# Designing an antibody Fv against an Elusimicrobiota peptidase-domain protein

The target is a Peptidase S24/S26A/S26B/S26C domain-containing protein from unclassified Elusimicrobiota, or possibly one domain of it.

Target sequence: MKSGVEAFRLEGASMFPVFKPGGVVFVLSCSPHTSAFSLSAGDCAVYEFEGRTLLHRVVKAGAAGACFSDDAGRIKPHYVPWSAVRGKVVSRNPFAGGLAGFVYSRGRSLVFPLLNFLGLLPVQ

Starting heavy chain (HC) and light chain (LC), each numbered sequentially: VH: EVQLVESGGGVVQPGRSLRLSCAASEFTFSKHEMHWVRQAPGKGLEWVALIWYDGKDKYYADSVKGRFTISRDNSKNTLYLQMNSLRAEDTAVYYCARDKYDPTSPYFAMDVWGQGTTVTVSS VL: EIVMTQSPAFMSATPGDKVNISCKASQDVRDFLNWYQQKPGEAAIFIIQEATILNPGISPRFSGSGYGTDFTLTINNIESEDAAYYFCLQTDKFPLTFGGGTKVEIK

Folding the sequences together gives this model.
Amino acid sequence: MKSGVEAFRLEGASMFPVFKPGGVVFVLSCSPHTSAFSLSAGDCAVYEFEGRTLLHRVVKAGAAGACFSDDAGRIKPHYVPWSAVRGKVVSRNPFAGGLAGFVYSRGRSLVFPLLNFLGLLPVQ
Amino acid sequence: EVQLVESGGGVVQPGRSLRLSCAASEFTFSKHEMHWVRQAPGKGLEWVALIWYDGKDKYYADSVKGRFTISRDNSKNTLYLQMNSLRAEDTAVYYCARDKYDPTSPYFAMDVWGQGTTVTVSS
Amino acid sequence: EIVMTQSPAFMSATPGDKVNISCKASQDVRDFLNWYQQKPGEAAIFIIQEATILNPGISPRFSGSGYGTDFTLTINNIESEDAAYYFCLQTDKFPLTFGGGTKVEIK
């Protein structure tokens, strides 16, 4: 029982390198039932927050919503109700969700200084 | 000191309605989710309802769904519980409770409770 | 709905005892577990969040443990002021559900 698929163009580098600036991401649009039960730590979602549409990673899901954070660590983690979630990101990149995405996001802080030293991070 | 004061309890016949109020003071009411919890005489605690800080999302126990409505007026720092089609099993002390403010946390924690207001439903 | 089962329903303790109160969930609730104290005629007081985190201002004689389905509230060196009902609450899934409570009396 799937909702429709929606495409979004990503702006900024907050999810680099898993999602690149200017890239297109596909989102499985959520019903209230689907969003409440389909997102877990490590998944990515598109959601509404403070009048903006954002794409970030689930840190921890609860009964009424989830805490989201960006992989770059540039935005404060914040709690978002399920009613504000537009949909779950679907991607062939194995680090875009699930346990692999969660582990990647937790370990990224160890790798990020090396990437910056090598000039592989986008300029903001 | 943070305070929650419930009012509007009373004795009513089955099938009637009551509206409970909870006045909040000494904290920023509009930042906190709010709960109603009830306790029947000689019984344990039962969670009744939750309302999101902005009033947009509401959740109910199955025992009250469709009969009770939680609401809030952030301009008046007041939480409400509209109780329709009251039954004898709704007889309880009704507490309002503040949820702890943590904008990064998915956990609920009812960190401050009111003194309660008594609702008695009897023929 | 997740059923929270507390045991024992009632216990009597002597000042200075170590008391353990059990709370078991019918499904995995991770660490989404709170503990509350309720003295007769009073509203509940928040003691433990996230199964193990002591609420500031609560005596360090209280501690919580557990993860998943089995949880314990421990009261070390129990005092007469600790006589109360103790309730666990799971907050992992709606509806939020309390345990049936444990009445602790002090001799």
């Amino acid at each position: 029982m799937k909702s429709g698929v929606e495409a979004f163009r990503l702006e900024g580098a907050s999810m680099f390198p898993v999602f690149k600036p200017g890239g297109v991401v596909f989102v499985l649009s959520c019903s209230p039932h689907t969003s409440a039960f389909s997102l877990s730590a490590g998944d990515c979602a598109v959601y509404e927050f403070e009048g903006r549409t954002l794409l970030h990673r689930v840190v921890k899901a609860g009964a009424a919503g989830a805490c989201f954070s960006d992989d770059a660590g540039r935005i404060k983690p914040h709690y978002v109700p399920w009613s504000a979630v537009r949909g779950k990101v679907v991607s062939r990149n194995p680090f875009a969700g699930g346990l692999a995405g969660f582990v990647y996001s937790r370990g990224r802080s160890l790798v990020f200084p090396l990437l910056n030293f090598l000039g592989l991070l986008p300029v903001q | 000191e943070v305070q929650l004061v419930e009012s509007g309890g009373g004795v009513v016949q089955p099938g009637r309605s009551l509206r409970l109020s909870c006045a909040a003071s000494e904290f920023t009411f509009s930042k906190h989710e709010m709960h109603w919890v009830r306790q029947a005489p000689g019984k344990g605690l039962e969670w009744v309802a939750l309302i999101w800080y902005d009033g947009k999302d509401k959740y109910y126990a199955d025992s009250v769904k469709g009969r009770f409505t939680i609401s809030r007026d952030n301009s008046k720092n007041t939480l409400y519980l509209q109780m329709n089609s009251l039954r004898a099993e709704d007889t309880a002390v009704y507490y309002c409770a503040r949820d702890k403010y943590d904008p990064t946390s998915p956990y609920f924690a009812m960190d401050v409770w009111g003194q309660g207001t008594t609702v008695t439903v009897s023929s | 709905e997740i059923v929270m089962t507390q045991s024992p329903a009632f216990m009597s303790a002597t000042p200075g005892d170590k008391v353990n109160i059990s709370c078991k969930a019918s499904q995995d609730v991770r660490d989404f577990l709170n503990w509350y104290q309720q003295k007769p005629g009073e509203a509940a007081i928040f003691i433990i969040q996230e199964a193990t985190i002591l609420n500031p201002g609560i005596s360090p004689r209280f501690s919580g443990s557990g993860y998943g389905t089995d949880f314990t509230l421990t009261i070390n060196n129990i005092e007469s002021e600790d006589a109360a009902y103790y309730f666990c609450l799971q907050t992992d899934k709606f509806p939020l559900t309390f345990g049936g409570g444990t009445k602790v009396e002090i001799k």

Every structure and binding effect described here is predicted by computer, not measured.

## Contacts from both chains

The first mutant is HC Tyr59Arg + LC Lys93Gln. The tyrosine, in CDR-H2, rests against target Ala64, while the lysine, in CDR-L3, only grazes target Ala63. Would you label the pair beneficial, detrimental or neutral?

Prediction: Strongly detrimental, with no reliable binding pose. A flexible, charged arginine may cover alanine's methyl group less well than a ring does, but either replacement could be responsible. The starting design remains the current lead.

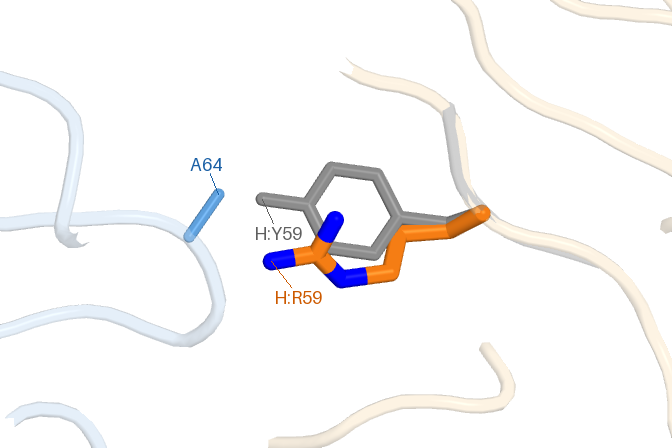
HC Tyr59Arg is overlaid on the earlier pose near target Ala64, with the old side chain gray, the new one orange and the target blue. These views use one predicted model apiece and draw its polar contacts as dashes; a bond that most other predictions lack is treated as absent in the text.

In CDR-L1, LC Arg30 hydrogen-bonds to the backbone of target Ala61. In your opinion, does LC Arg30Thr push affinity up or down?

Prediction: Far down. The mutant cannot be placed with confidence. Threonine can donate a hydrogen bond, but is probably too short to reach the same backbone.

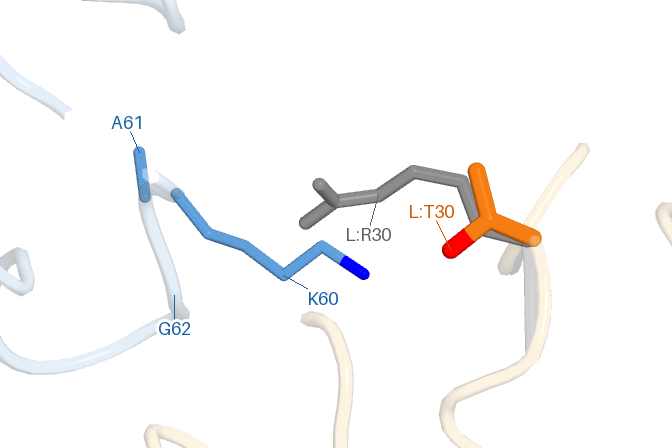
LC Arg30Thr is overlaid on the earlier pose beside target Lys60, Ala61 and Gly62.

In CDR-H3, HC Pro103 forms a backbone-to-backbone hydrogen bond with target Tyr79, and HC Thr104 leans on target Pro77. Would HC Pro103Ser + HC Thr104Phe outcompete the current lead?

Prediction: No, it would plausibly lose by a wide margin. Its contacts are uncertain. Serine may loosen a loop that proline holds against the target strand, or phenylalanine may crowd its neighbours; the effects cannot be separated.

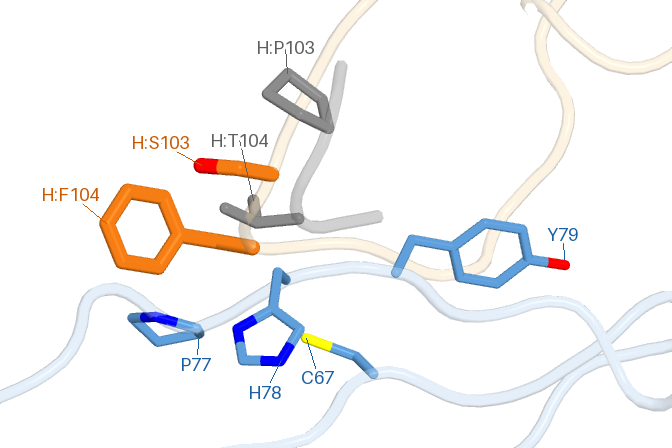
HC Pro103Ser + HC Thr104Phe is shown with target Cys67, Pro77, His78 and Tyr79.

LC Asp31Asn removes a negative charge from CDR-L1, where the aspartate just brushes target Lys60. Is this beneficial, detrimental or neutral?

Prediction: Highly detrimental, and no dependable pose emerges. Lost attraction to the lysine might contribute, but so faint a contact does not explain so large a drop.

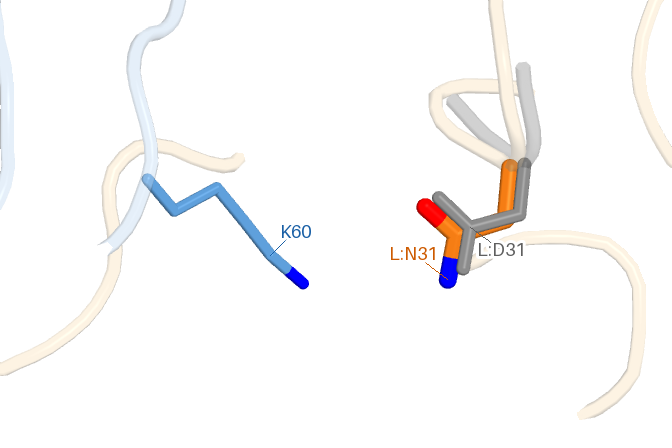
LC Asp31Asn is shown beside target Lys60.

LC Asp92, in CDR-L3, makes slight contact with target Gly62 and Ala63. Which way would you expect LC Asp92Leu to move affinity?

Prediction: Sharply down, leaving the binding arrangement unresolved. The original contacts offer little explanation, although aspartate might help shape its own loop in a way a hydrophobic residue cannot.

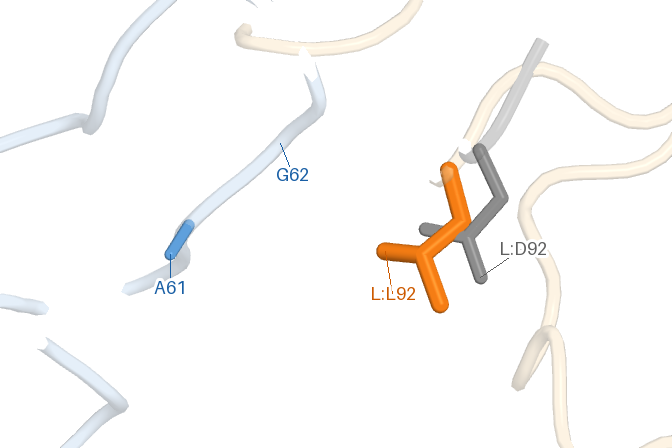
LC Asp92Leu is shown with target Ala61 and Gly62.

## Around target Lys60 to Ala64

HC Phe108, in CDR-H3, lies against Ala64 in a target loop. Would HC Phe108Trp beat the current lead to the target?

Prediction: No, it would probably fall far behind. No trustworthy pose is found, perhaps because the larger indole ring does not fit the available space.

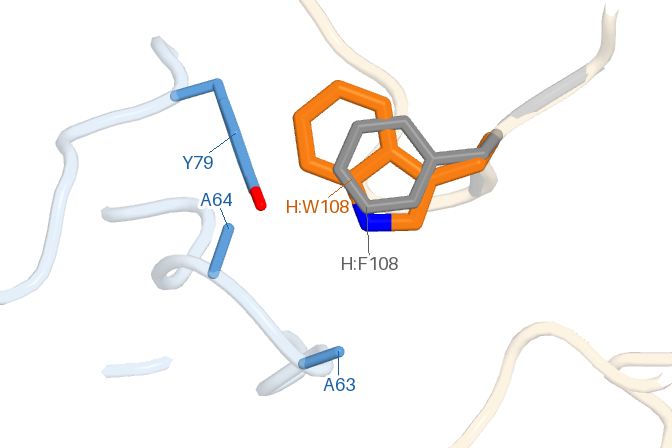
HC Phe108Trp is overlaid on the earlier pose near target Ala63, Ala64 and Tyr79.

Consider HC Pro106Gly + LC Thr91Val. The CDR-H3 proline nestles against target Lys60 and Tyr79, while the CDR-L3 threonine scarcely reaches target Ala63. Which label fits: beneficial, detrimental or neutral?

Prediction: Severely detrimental, without a settled pose. Glycine gives up proline's contact surface and rigidity, and valine gives up threonine's hydroxyl. Either loss could matter.

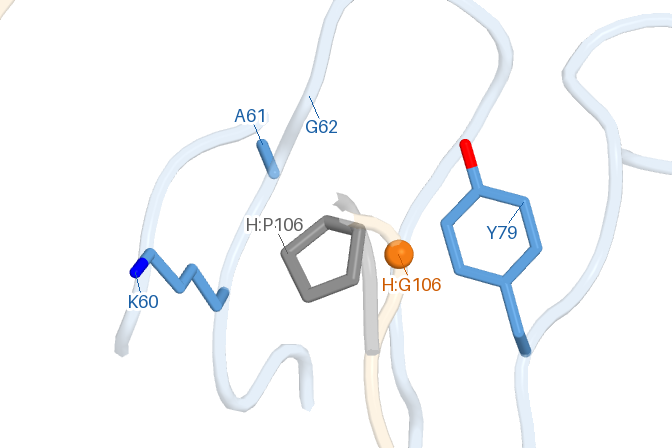
HC Pro106Gly is shown with target Lys60, Ala61, Gly62 and Tyr79.

HC Phe108Leu exchanges the ring against target Ala64 for a smaller, branched hydrophobic side chain. Do you think affinity goes up or down?

Prediction: Down, though less steeply than with tryptophan. The new contacts cannot be assigned reliably. With the surrounding residues unchanged, hydrophobicity alone seems insufficient, and leucine may leave a gap.

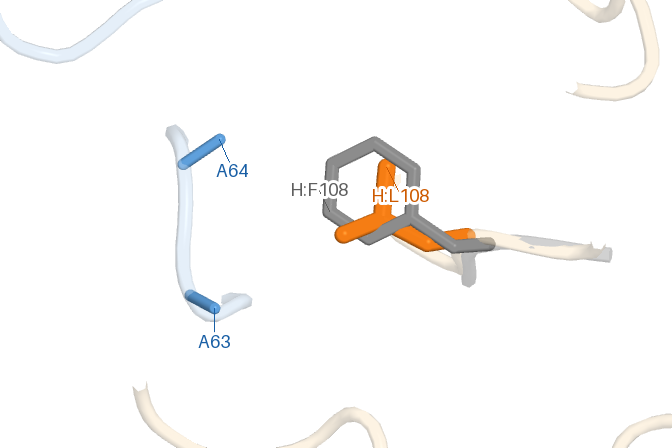
HC Phe108Leu is shown beside target Ala63 and Ala64.

HC Phe108Asn + LC Leu96Phe replaces that same ring with a small polar group and enlarges a CDR-L3 residue that has no consistent target contact. Would this mutant outcompete the current lead?

Prediction: Yes, plausibly it would, and both replacements are carried forward. HC Asn108 makes no lasting target contact, but LC Phe96 now presses against target Ala63. The new ring may compensate for the old one, with asparagine making room, although neither replacement is tested alone.

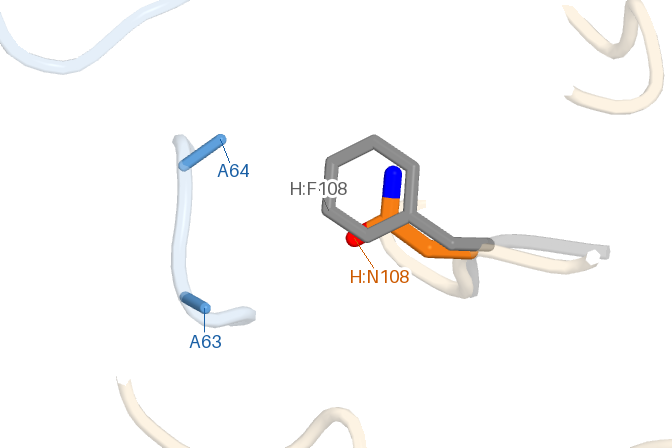
HC Phe108Asn is shown beside target Ala63 and Ala64.

## CDR-H3 and the light-chain loops

HC Pro103Phe + LC Asp92Tyr introduces aromatic rings where proline's backbone bonds to target Tyr79 and aspartate skims target Gly62 and Ala63. Would you call it beneficial, detrimental or neutral?

Prediction: Strongly detrimental, with no convincing pose. Every mutant touching either position fares poorly, suggesting that the original residues support loop shape. However, HC Pro103 is never replaced alone, so its share is unknown.

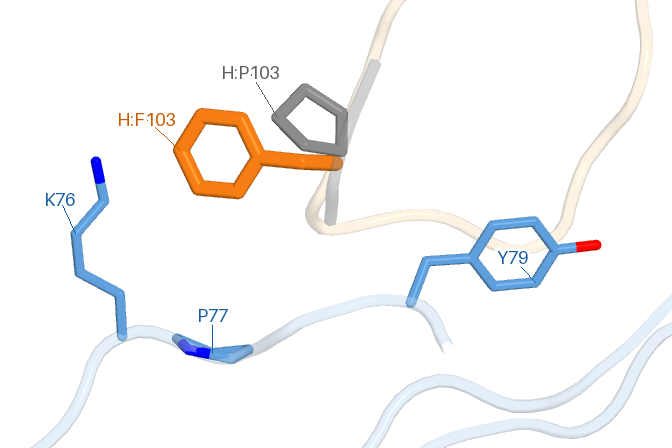
HC Pro103Phe is shown with target Lys76, Pro77 and Tyr79.

HC Asp99, in CDR-H3, has no persistent contact with the target. Does reversing its charge with HC Asp99Arg raise or lower affinity?

Prediction: Affinity rises, and this mutant becomes the current lead. HC Arg99 lightly touches target Tyr79, and HC Pro106 gains contact with target Gly62. Arginine's long side chain can lie against aromatic rings, but the contact here is slight, so a subtle shift of the loop may also help.

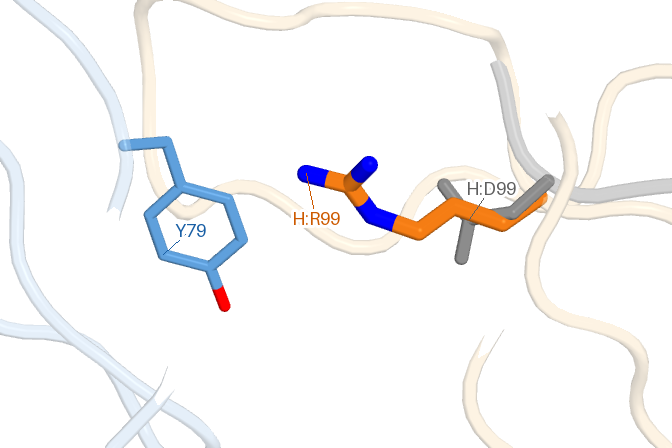
HC Asp99Arg is shown beside target Tyr79.

LC Arg30 still hydrogen-bonds to the backbone of target Ala61. Would LC Arg30Leu win a competition with the current lead?

Prediction: No, it would likely lose heavily, and its placement is unclear. Leucine's side chain cannot form that bond. Together with the threonine result, this suggests a need for a long hydrogen-bond donor, and perhaps a positive charge.

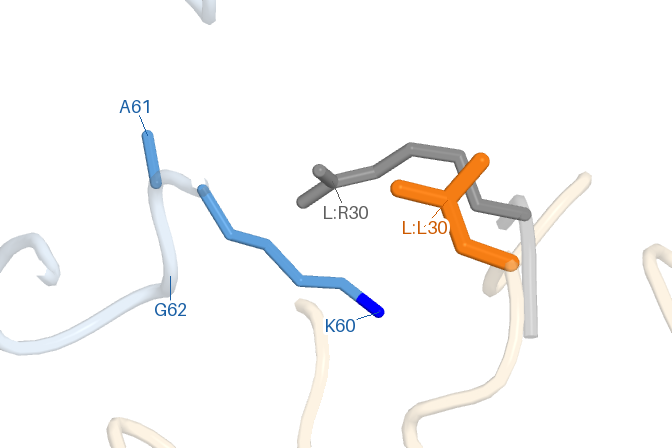
LC Arg30Leu is shown with target Lys60, Ala61 and Gly62.

## The heavy-chain side

HC Leu50, in CDR-H2, makes no regular contact with the target. Is HC Leu50Phe beneficial, detrimental or neutral?

Prediction: Beneficial, and the replacement joins the current lead. HC Phe50 sits against target Ala64, probably filling space that leucine leaves open. HC Trp52 also gains contact with target Val80, HC Pro106 meets target Cys67, and HC Asp57 hydrogen-bonds to the backbone of target Ser83. A salt bridge between LC Asp31 and target Lys60, present in the preceding lead, is lost, but the gains apparently outweigh it.

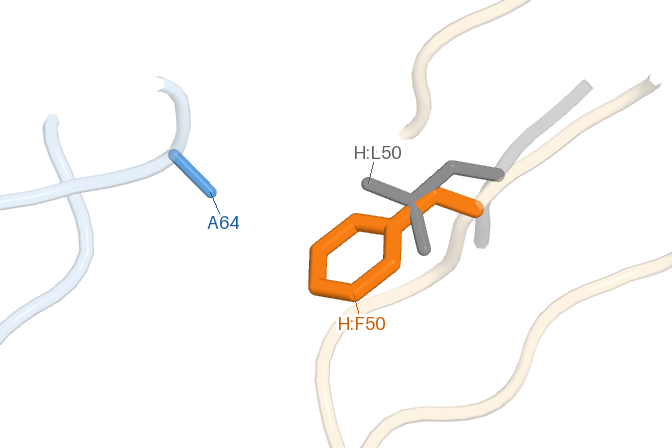
HC Leu50Phe is shown beside target Ala64.

HC Ser105, in CDR-H3, has only glancing contact with target Cys67 and Tyr79. In your view, does HC Ser105Thr push affinity up or down?

Prediction: Neither direction, it seems. Threonine brushes the same residues, so its extra methyl group appears to add little. The current lead keeps serine.

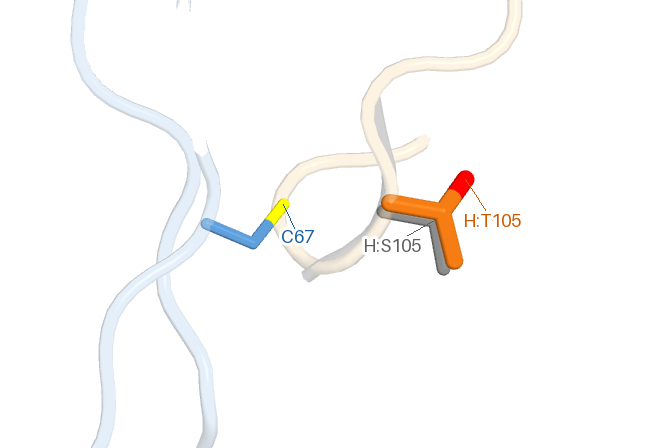
HC Ser105Thr is shown beside target Cys67.

## The whole interface

The best design carries HC Leu50Phe + HC Asp99Arg + HC Phe108Asn + LC Leu96Phe. It is predicted to be far better than the starting design, with moderate confidence in the modelled interface.

Final sequences: VH: EVQLVESGGGVVQPGRSLRLSCAASEFTFSKHEMHWVRQAPGKGLEWVAFIWYDGKDKYYADSVKGRFTISRDNSKNTLYLQMNSLRAEDTAVYYCARRKYDPTSPYNAMDVWGQGTTVTVSS VL: EIVMTQSPAFMSATPGDKVNISCKASQDVRDFLNWYQQKPGEAAIFIIQEATILNPGISPRFSGSGYGTDFTLTINNIESEDAAYYFCLQTDKFPFTFGGGTKVEIK

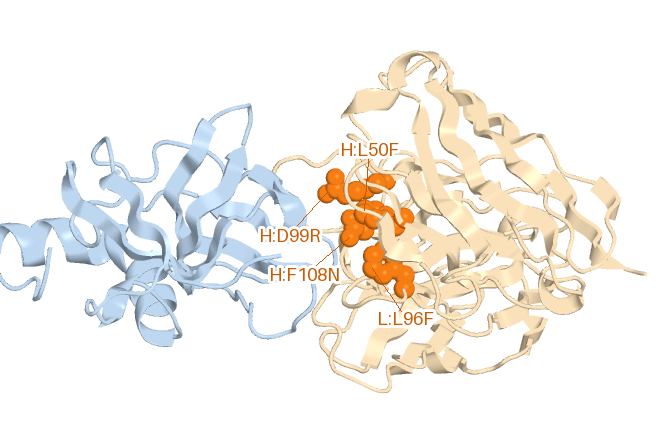
The final complex shows the target in pale blue and the binder in pale orange, with side chains that differ from the start as orange spheres.

The predictions favor aromatic side chains around target Ala63 and Ala64, whose small methyl groups let rings approach closely. HC Phe50, Trp52 and Tyr59 cover target Ala64, LC Phe96 covers target Ala63, and LC Phe94 spans both. Along the target's Tyr79 strand, they favor HC Trp52, the reach of HC Arg99, and keeping HC Pro103, Thr104 and Pro106 for backbone bonding and close fit.

Polar contacts complete the modelled site. LC Arg30 offers a long donor to the backbone of target Ala61, HC Asp57 hydrogen-bonds to target Ser83, and HC Tyr107 does so to target Lys60, which LC Phe32 also touches.

The predictions argue against shortening LC Arg30, neutralizing LC Asp31 or making LC Asp92 hydrophobic, and, less directly, against replacing the CDR-H3 prolines. Extra bulk is no general remedy: HC position 108 does poorly with tryptophan, as well as with the smaller leucine, and asparagine is supported there only alongside LC Phe96. Each predicted improvement includes a larger side chain at a position that previously lacked a stable target contact, while the established hydrogen bonds stay in place.